Mutations in a minibinder against an HTH LytTR-type domain-containing protein from Bacillota

Target sequence: MNFIIQIDNTITEDTIILRACSRNKNYIYNVILYLQKNSSRIKVYDELHNLYLVTCHEIYYIENIDHKVYIYTEKDVYRCYLRFSELKKQLHNCGFCQINQSTLVNSIHIKSVRIEKDCHRSITLDNEECLIVNRRYRSFLKDQV

Starting binder sequence: MSQFEKQLIVERVFQILRKIVNKIKRELRKLGKESGDEEEAERMVELAGLSLAMSYFRMRRALRPQ

Predicted complex (target, then binder):
Amino acid sequence: MNFIIQIDNTITEDTIILRACSRNKNYIYNVILYLQKNSSRIKVYDELHNLYLVTCHEIYYIENIDHKVYIYTEKDVYRCYLRFSELKKQLHNCGFCQINQSTLVNSIHIKSVRIEKDCHRSITLDNEECLIVNRRYRSFLKDQV
Amino acid sequence: MSQFEKQLIVERVFQILRKIVNKIKRELRKLGKESGDEEEAERMVELAGLSLAMSYFRMRRALRPQ
């Protein structure tokens, strides 16, 4: 897939036009959805209660531990005061996949998936972290086609 | 020991730590009610929960290939 930038000053400043042949319309649609999802910001807090705004792209995975939500980025963990169900709803179209009852993983950061014994899967993320997919959730990527 | 077996051990250790932290949270809330300082007790409960999540994260990162 080749990408070319063409600047057109007749277009309004709040608009970006993506052009492709009709064969690529599903690809372009997914690119637009990805760009729109990554503009959203989520409020998160560190152990000193400092506020950070993180985008969907910066989030690696989300865990619900005892009804409290924690956001895992490339190198850090933060507290999020949204409920897990609210995050699932807000992130509905951001490519997050549920891998067990309490964990959502951002599929954009999945580097590889390994088949393990007893119908489990293990996911390696692009920061080299590994997560276990419960056997009840082993089809987790099928919904992201 | 395989990488997957190490991951399963981390999950088991996490569950043990989670139970301990939940006992601590209950004691913190009980003390806060008795002392009338429920706001400080809830701050300590929030910090305990985040510390558990950070420990879990560190355990997973320790399993990464070098």

The site consisted mostly of target strands, with some adjoining loops, and the 66-residue binder laid two helices across it. Helix 1 reached from target Cys130 and Ile132 to Ile65 and Asp66. Helix 2 crossed target Tyr70, Tyr72 and Val77, with the basic Lys68 and Arg79 toward one end and the acidic Glu63 and Glu129 toward the other.

All structures, gains, losses and neutral results here were computed, not measured. Each step mutated the best design so far, called the reference, and was compared with it.

1. The binder mutations p.Phe14Tyr and p.Ala53Trp changed residues that rested on target Ile65 and Tyr70, respectively. Predicted affinity was much lower, and the pair was dropped. No reliable bound arrangement emerged. Tryptophan may have been too large for the space beside Tyr70, although neither mutation was tested alone.

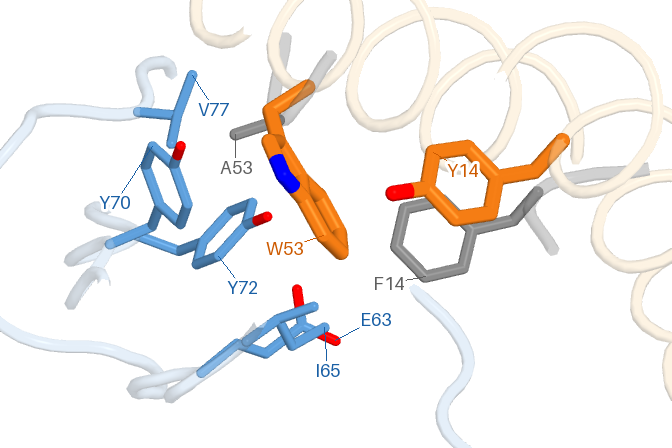
Binder p.Ala53Trp and p.Phe14Tyr, with old side chains gray and new ones orange, and target residues including Ile65, Tyr70 and Tyr72 blue. Throughout, dashed lines are the polar contacts of just the one model drawn; the text follows the consensus of the predictions, so the two can differ.

2. This step paired p.Gly49Ala with p.Arg64Ala. The backbone of binder Gly49 had hydrogen-bonded to target Tyr70, while Arg64 had bonded to the target's Asn127 backbone and lain against Glu128 and Glu129. The modelled interaction got weaker, so the reference stood. Ala49 touched target Lys68 without making the Tyr70 bond, Ala64 reached only Glu128, and binder Arg61 lost its salt bridge to Glu129. These polar losses were a plausible cause.

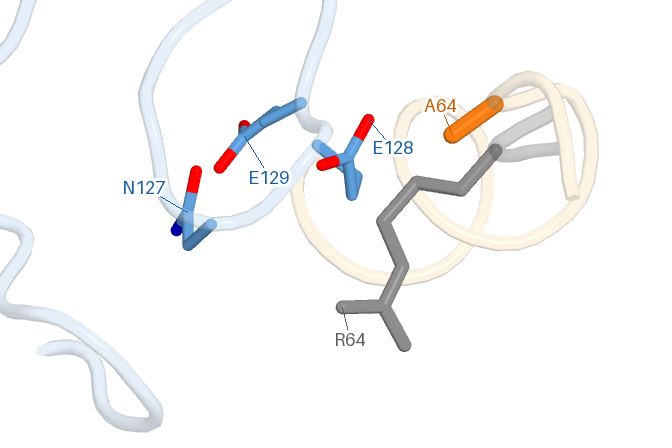
Binder p.Arg64Ala with target Asn127, Glu128 and Glu129.

3. Next came p.Glu11Trp and p.Arg60Trp. Binder Glu11 had only grazed target Ile132, whereas Arg60 had hydrogen-bonded to Tyr61, touched Leu131 and formed a salt bridge with Glu63. The pair was expected to hurt badly and was discarded. The binder could not be placed with confidence, perhaps because tryptophan could not replace arginine's charge.

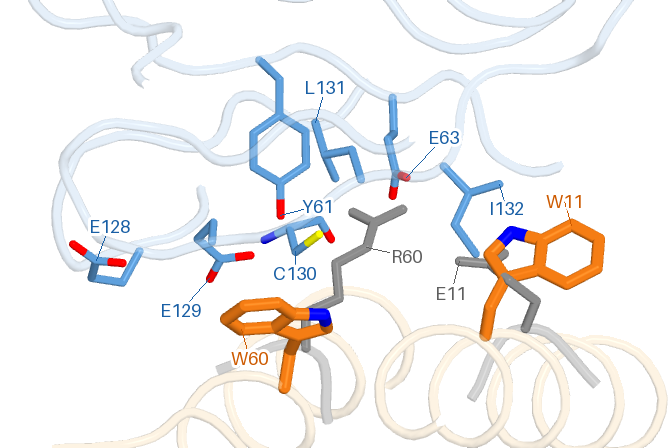
Binder p.Arg60Trp and p.Glu11Trp with target Tyr61, Glu63, Leu131 and Ile132.

4. Here p.Leu50Arg accompanied p.Arg60Tyr. Binder Leu50 had nestled among target Glu47, Tyr70, Val77 and Tyr78, and Arg60 had engaged Tyr61, Glu63 and Leu131. A far weaker modelled interaction ruled out the pair. The new contacts were uncertain, but putting charge into a partly hydrophobic patch and removing a salt bridge could each have been costly.

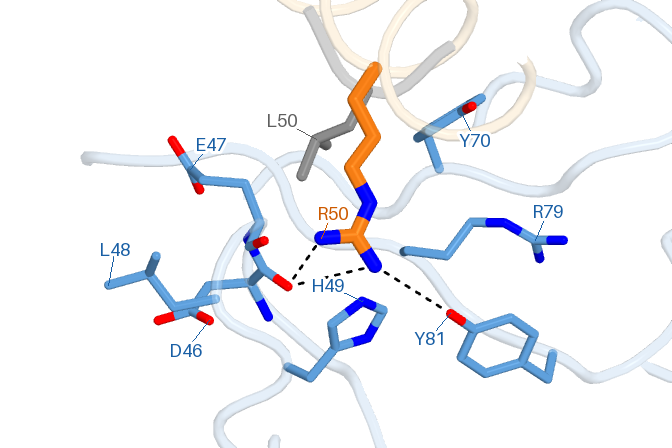
Binder p.Leu50Arg with target Asp46, Glu47 and Tyr70.

5. The mutations p.Glu46Val and p.Ala53Thr both fell in helix 2. Binder Glu46 had formed salt bridges with target Lys68 and Arg79, and Ala53 had sat against Tyr70. Predicted affinity came out far lower, and neither was kept. There was no dependable complex to inspect. Valine's lack of charge, or crowding by the branched threonine, may have been responsible.

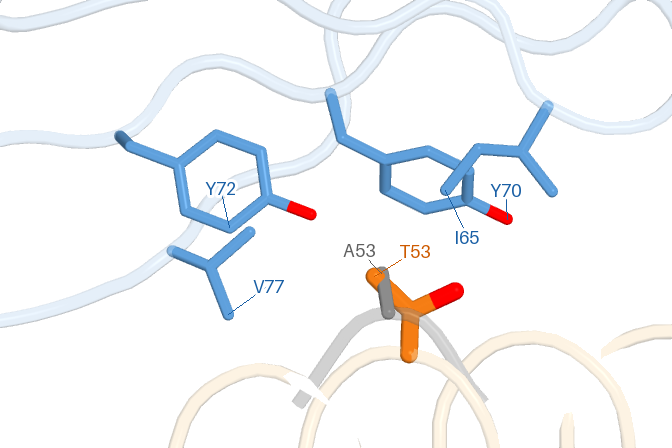
Binder p.Ala53Thr with target Ile65, Tyr70, Tyr72 and Val77.

6. This step combined p.Arg18Lys, p.Asn22Leu and p.Glu46Met. Binder Arg18 and Asn22 had held target Asp66 by a salt bridge and a hydrogen bond, while Glu46 had paired with Lys68 and Arg79. The modelled interaction got much weaker, leaving the reference in place. Lys18 and Met46 hardly reached the target, and Leu22 touched Asp66 without bonding. Binder Lys25 gained a salt bridge to Asp66, apparently too little to offset the losses.

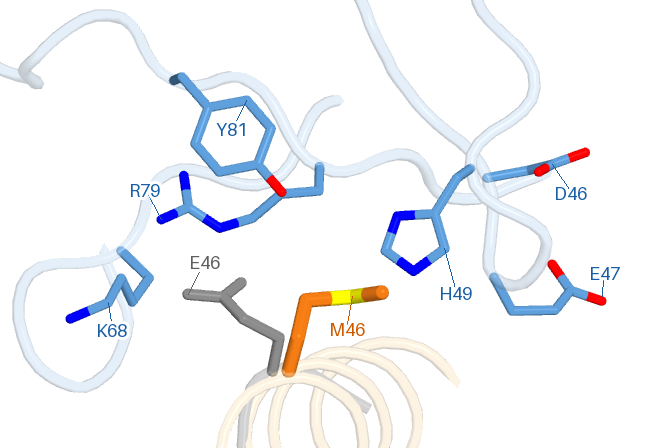
Binder p.Glu46Met with target Glu47, Lys68, Arg79 and Tyr81.

7. With p.Phe14Leu and p.Ala53Val, the binder residues on target Ile65 and Tyr70 were varied again. The combination was expected to hurt greatly and was set aside. Val53 still met Tyr70, but Leu14 had no lasting contact, and the hydrogen bonds from binder Asn22 and Gly49 disappeared. A shorter residue at 14 and a bulkier one at 53 may have unsettled the helices.

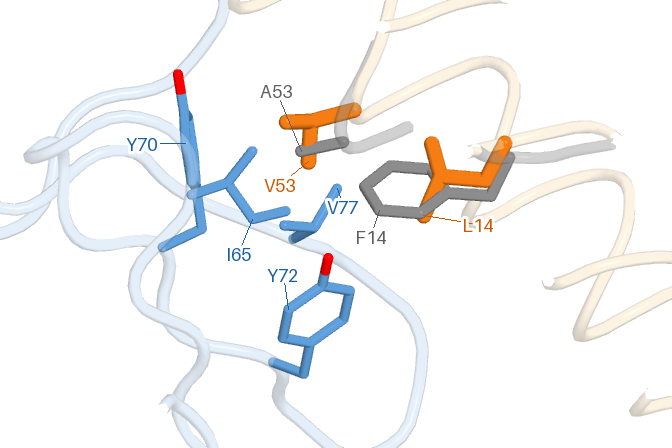
Binder p.Ala53Val and p.Phe14Leu with target Ile65, Tyr70, Tyr72 and Val77.

8. Three binder aromatics changed in p.Phe14Trp, p.Tyr56Phe and p.Phe57Thr. Phe14 had touched target Ile65, Tyr56 had touched Glu63, and Phe57 had covered Tyr72, Lys75, Asp76, Val77 and Glu129. Predicted affinity was much lower, so all three were dropped. No trustworthy placement was found. Threonine may have been too small and polar for that patch, though the cause was not isolated.

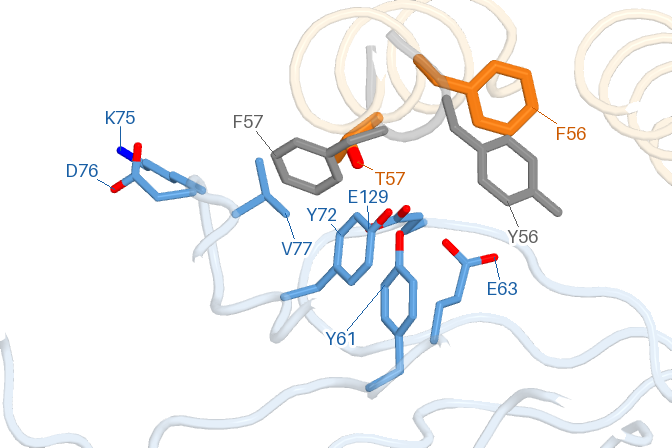
Binder p.Phe57Thr and p.Tyr56Phe with target Glu63, Tyr72 and Val77.

9. Serines entered helix 1 through p.Phe4Ser and p.Asn22Ser. Binder Phe4 had lain against target Glu116, His120 and Ile132, and Asn22 had hydrogen-bonded to Asp66. The modelled interaction got weaker, and the reference stayed. Ser4 hydrogen-bonded to Glu116 but left the other two, while Ser22 made no stable contact. Both were probably too short to replace the original interactions.

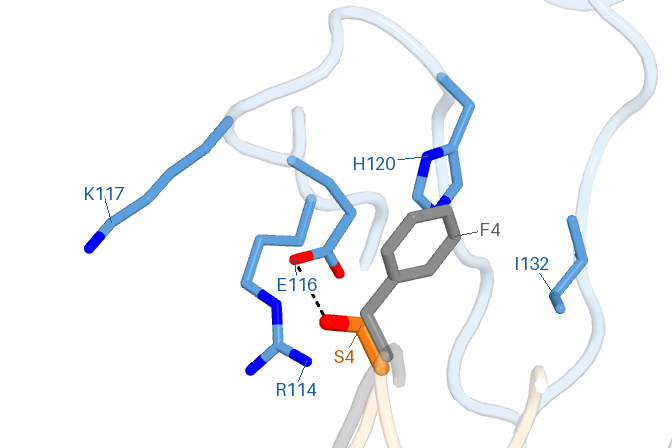
Binder p.Phe4Ser with target Glu116, His120 and Ile132.

10. The mutations p.Asn22Gln and p.Phe57Leu altered the binder's amide at target Asp66 and its ring over Tyr72, Lys75, Asp76, Val77 and Glu129. Predicted affinity was higher, and this design became the reference. Gln22 kept the hydrogen bond and added packing against Asp66, while Leu57 retained Tyr72, Asp76 and Val77. Binder Arg61 gained a bond to the target's Thr73 backbone. The longer amide, the more compact hydrophobe or both could have contributed.

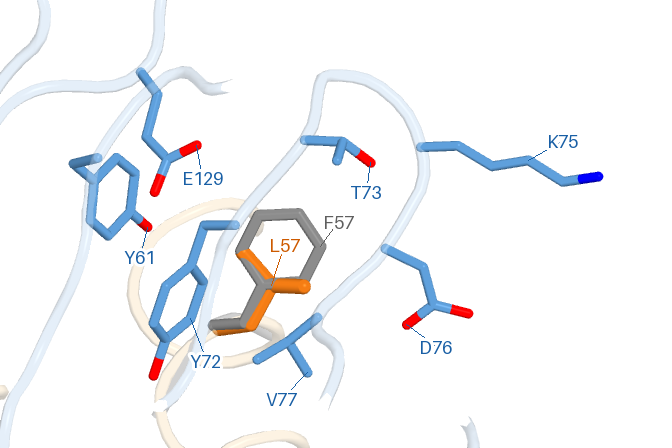
Binder p.Phe57Leu with target Tyr72, Asp76 and Val77.

11. Helix 2 received p.Leu47Val, p.Leu52Phe and p.Tyr56Trp. Binder Leu47 and Tyr56 had rested on target Glu47 and Glu63, and Leu52 had brushed Ile65. The set was expected to hurt considerably and was not kept. Phe52 packed against Ile65 and Trp56 hydrogen-bonded to Glu63, but Val47 lost contact and binder Gly49 lost its bond to Tyr70. The larger rings may have changed how the helix sat.

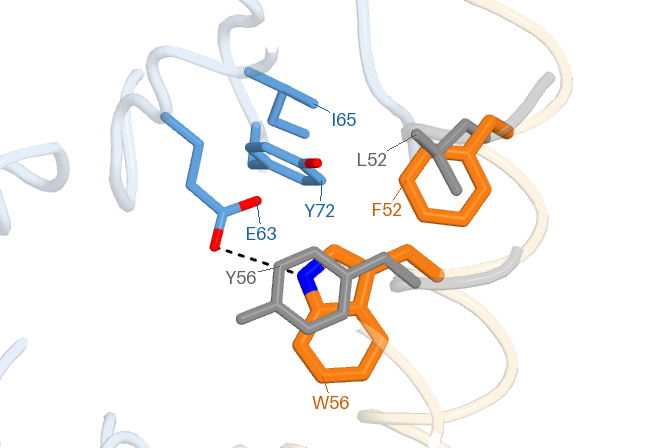
Binder p.Tyr56Trp and p.Leu52Phe with target Glu63, Ile65 and Tyr72.

12. This step joined p.Gln7Ala and p.Lys25Gln. Binder Gln7 had touched target Cys130 and Ile132, while Lys25 had scarcely reached Asp66. The modelled interaction got stronger, and both were carried forward. Ala7 stayed on Ile132, and Gln25 grazed target Lys68. Binder Gln3 now met Cys130, and the binder's Ala53 backbone bonded to target Tyr72. A smaller residue at 7 possibly allowed a closer fit, though its share was unresolved.

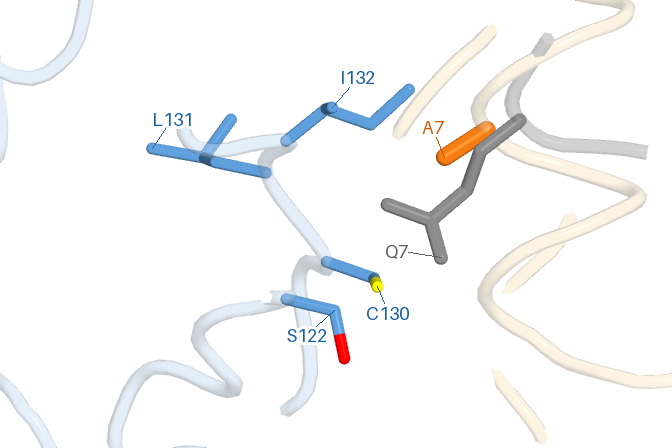
Binder p.Gln7Ala with target Ser122, Cys130 and Ile132.

13. The mutations p.Val13Thr and p.Ser35Thr affected binder residues with no regular target contact. Predicted affinity was essentially unchanged, so the reference was retained. Neither threonine engaged the target, which probably explained the neutral result.

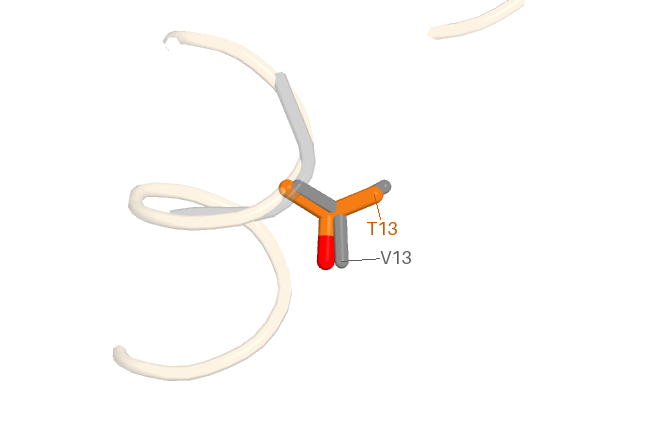
Binder p.Val13Thr, with no target residue near enough to draw.

14. Next were p.Glu38Tyr, p.Tyr56Arg and p.Leu63Ala. Of these binder residues, only Tyr56 had consistently touched the target, at Glu63. The set was expected to help and entered the reference. Arg56 added a salt bridge to target Glu63, while binder Tyr38 and Ala63 stayed off the interface and Ala53 lost its backbone bond to Tyr72. Charge pairing was the likeliest benefit, although it was not tested separately.

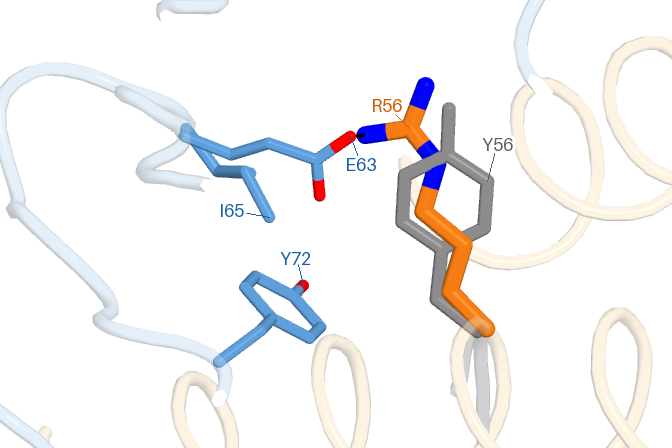
Binder p.Tyr56Arg with target Glu63, Ile65 and Tyr72.

15. Here p.Ala7Trp came with p.Arg18Lys. In this reference, binder Ala7 touched target Cys130 and Ile132, and Arg18 lay against Asp66 in a salt bridge. Lower predicted affinity excluded the pair. Trp7 added target Ser122, but binder Gln3 lost Cys130, and Lys18 kept the bridge without the packing. The bulky ring may have displaced its neighbour, or lysine may have fitted Asp66 less well.

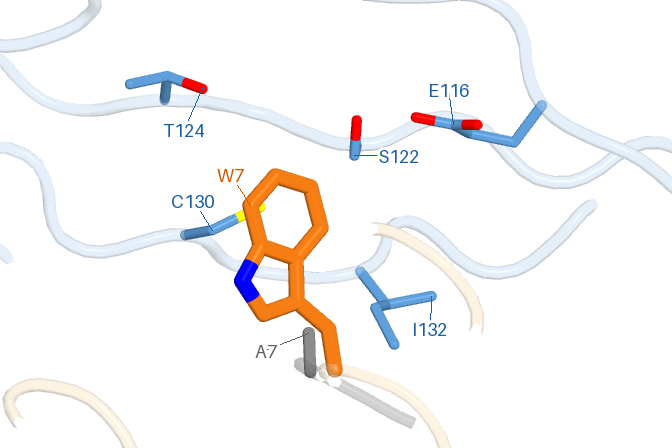
Binder p.Ala7Trp with target Ser122, Cys130 and Ile132.

16. This step introduced p.Phe14Tyr, p.Val45Leu and p.Arg61Glu. Binder Phe14 had touched target Ile65, and Val45 had skimmed Lys68. Arg61 had paired with target Glu129 and bonded to the backbones of Thr73, Glu74 and Lys75. The modelled interaction got far weaker, and the set was discarded. Tyr14 gained a hydrogen bond to target Asp66, but Glu61 faced the like-charged Glu129. The binder shifted, and its Phe4 left Glu116 and His120. Charge repulsion was a likely contributor.

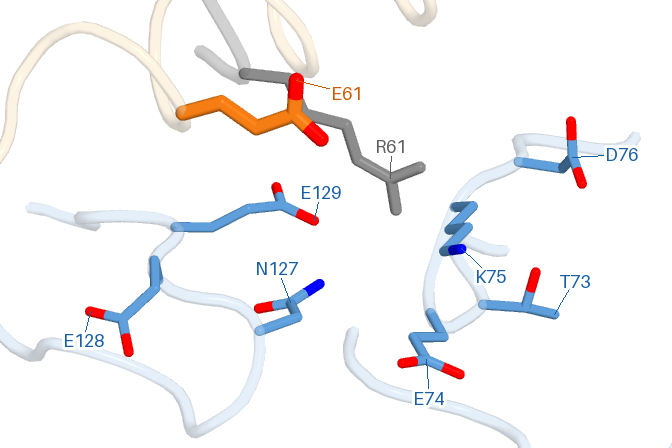
Binder p.Arg61Glu with target Thr73, Glu74, Lys75 and Glu129.

17. The mutations p.Ala7Leu and p.Leu57Trp enlarged the binder residue on target Cys130 and Ile132 and the one on Tyr72, Asp76 and Val77. The modelled interaction stayed about as strong, and the reference remained. Both positions kept their partners, and Trp57 added target Lys75 and a hydrogen bond to Glu129. Binder Leu8 and Gln22 lost packing against Ile132 and Asp66, so gains and losses may have cancelled.

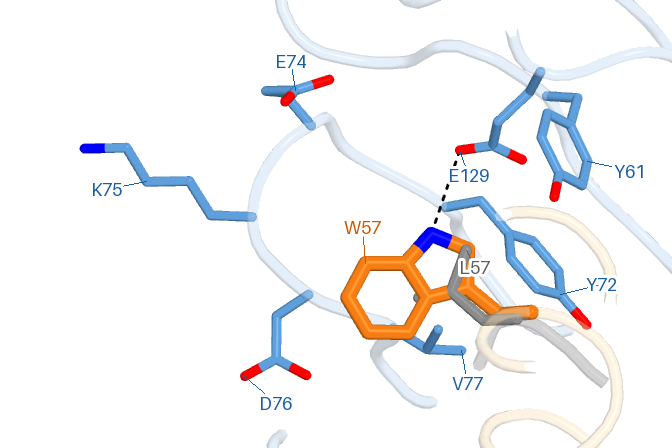
Binder p.Leu57Trp with target Tyr72, Lys75, Val77 and Glu129.

18. Here p.Glu46Leu was paired with p.Leu50Gln. Binder Glu46 had bridged target Lys68 and Arg79, and Leu50 had contacted Asp46, Glu47, Tyr70 and Tyr78. The pair was expected to hurt and was not adopted. Leu46 only brushed target His49, Arg79 and Tyr81, and Gln50 kept just Glu47. The missing salt bridges and lost packing against the tyrosines were both plausible reasons.

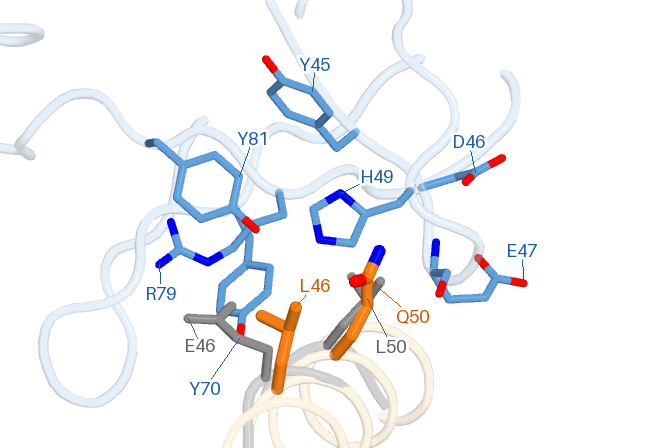
Binder p.Leu50Gln and p.Glu46Leu with target Glu47, His49, Tyr70 and Arg79.

The best design came from step 14 and had much higher predicted affinity than the start. It carried p.Gln7Ala, p.Asn22Gln, p.Lys25Gln, p.Glu38Tyr, p.Tyr56Arg, p.Phe57Leu and p.Leu63Ala, and its interface was predicted with confidence.

Final binder sequence: MSQFEKALIVERVFQILRKIVQKIQRELRKLGKESGDYEEAERMVELAGLSLAMSRLRMRRAARPQ

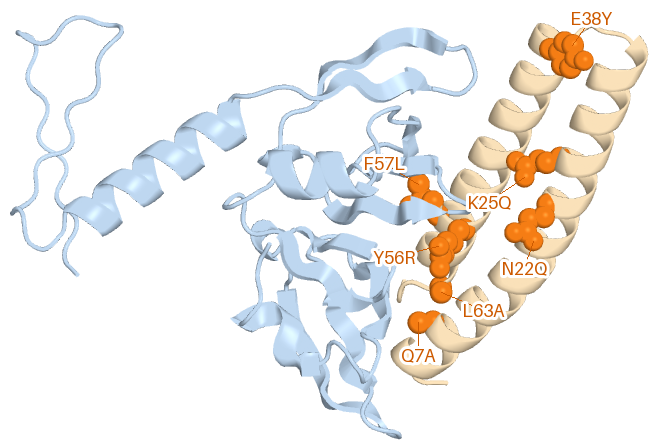
The final complex, with the target pale blue, the binder pale orange and side chains that differ from the start as orange spheres.

Against this target, the predictions favored a helix 2 with a compact, nonpolar centre. Binder Gly49 and Ala53 stayed small beside target Tyr70, with hydrophobic Leu50 on Tyr70 and Tyr78. Binder position 57 accommodated leucine or a large aromatic over target Tyr72 and Val77. Complementary charges flanked this centre: binder Glu46 faced target Lys68 and Arg79, binder Arg56 and Arg60 shared target Glu63, and binder Arg61 and Arg64 met target Glu129 while bonding to nearby backbone.

On helix 1, the predictions favored phenylalanines at 4 and 14, over target Ile132 and Ile65, and arginine at 18 with glutamine at 22 around target Asp66. Alanine suited binder position 7, where leucine also appeared tolerable.

They argued against enlarging binder position 53, removing or reversing the charges at 46, 60, 61 and 64, and placing polar residues at 4, 50 or 57. Because every step changed several residues, each of these preferences remained an inference.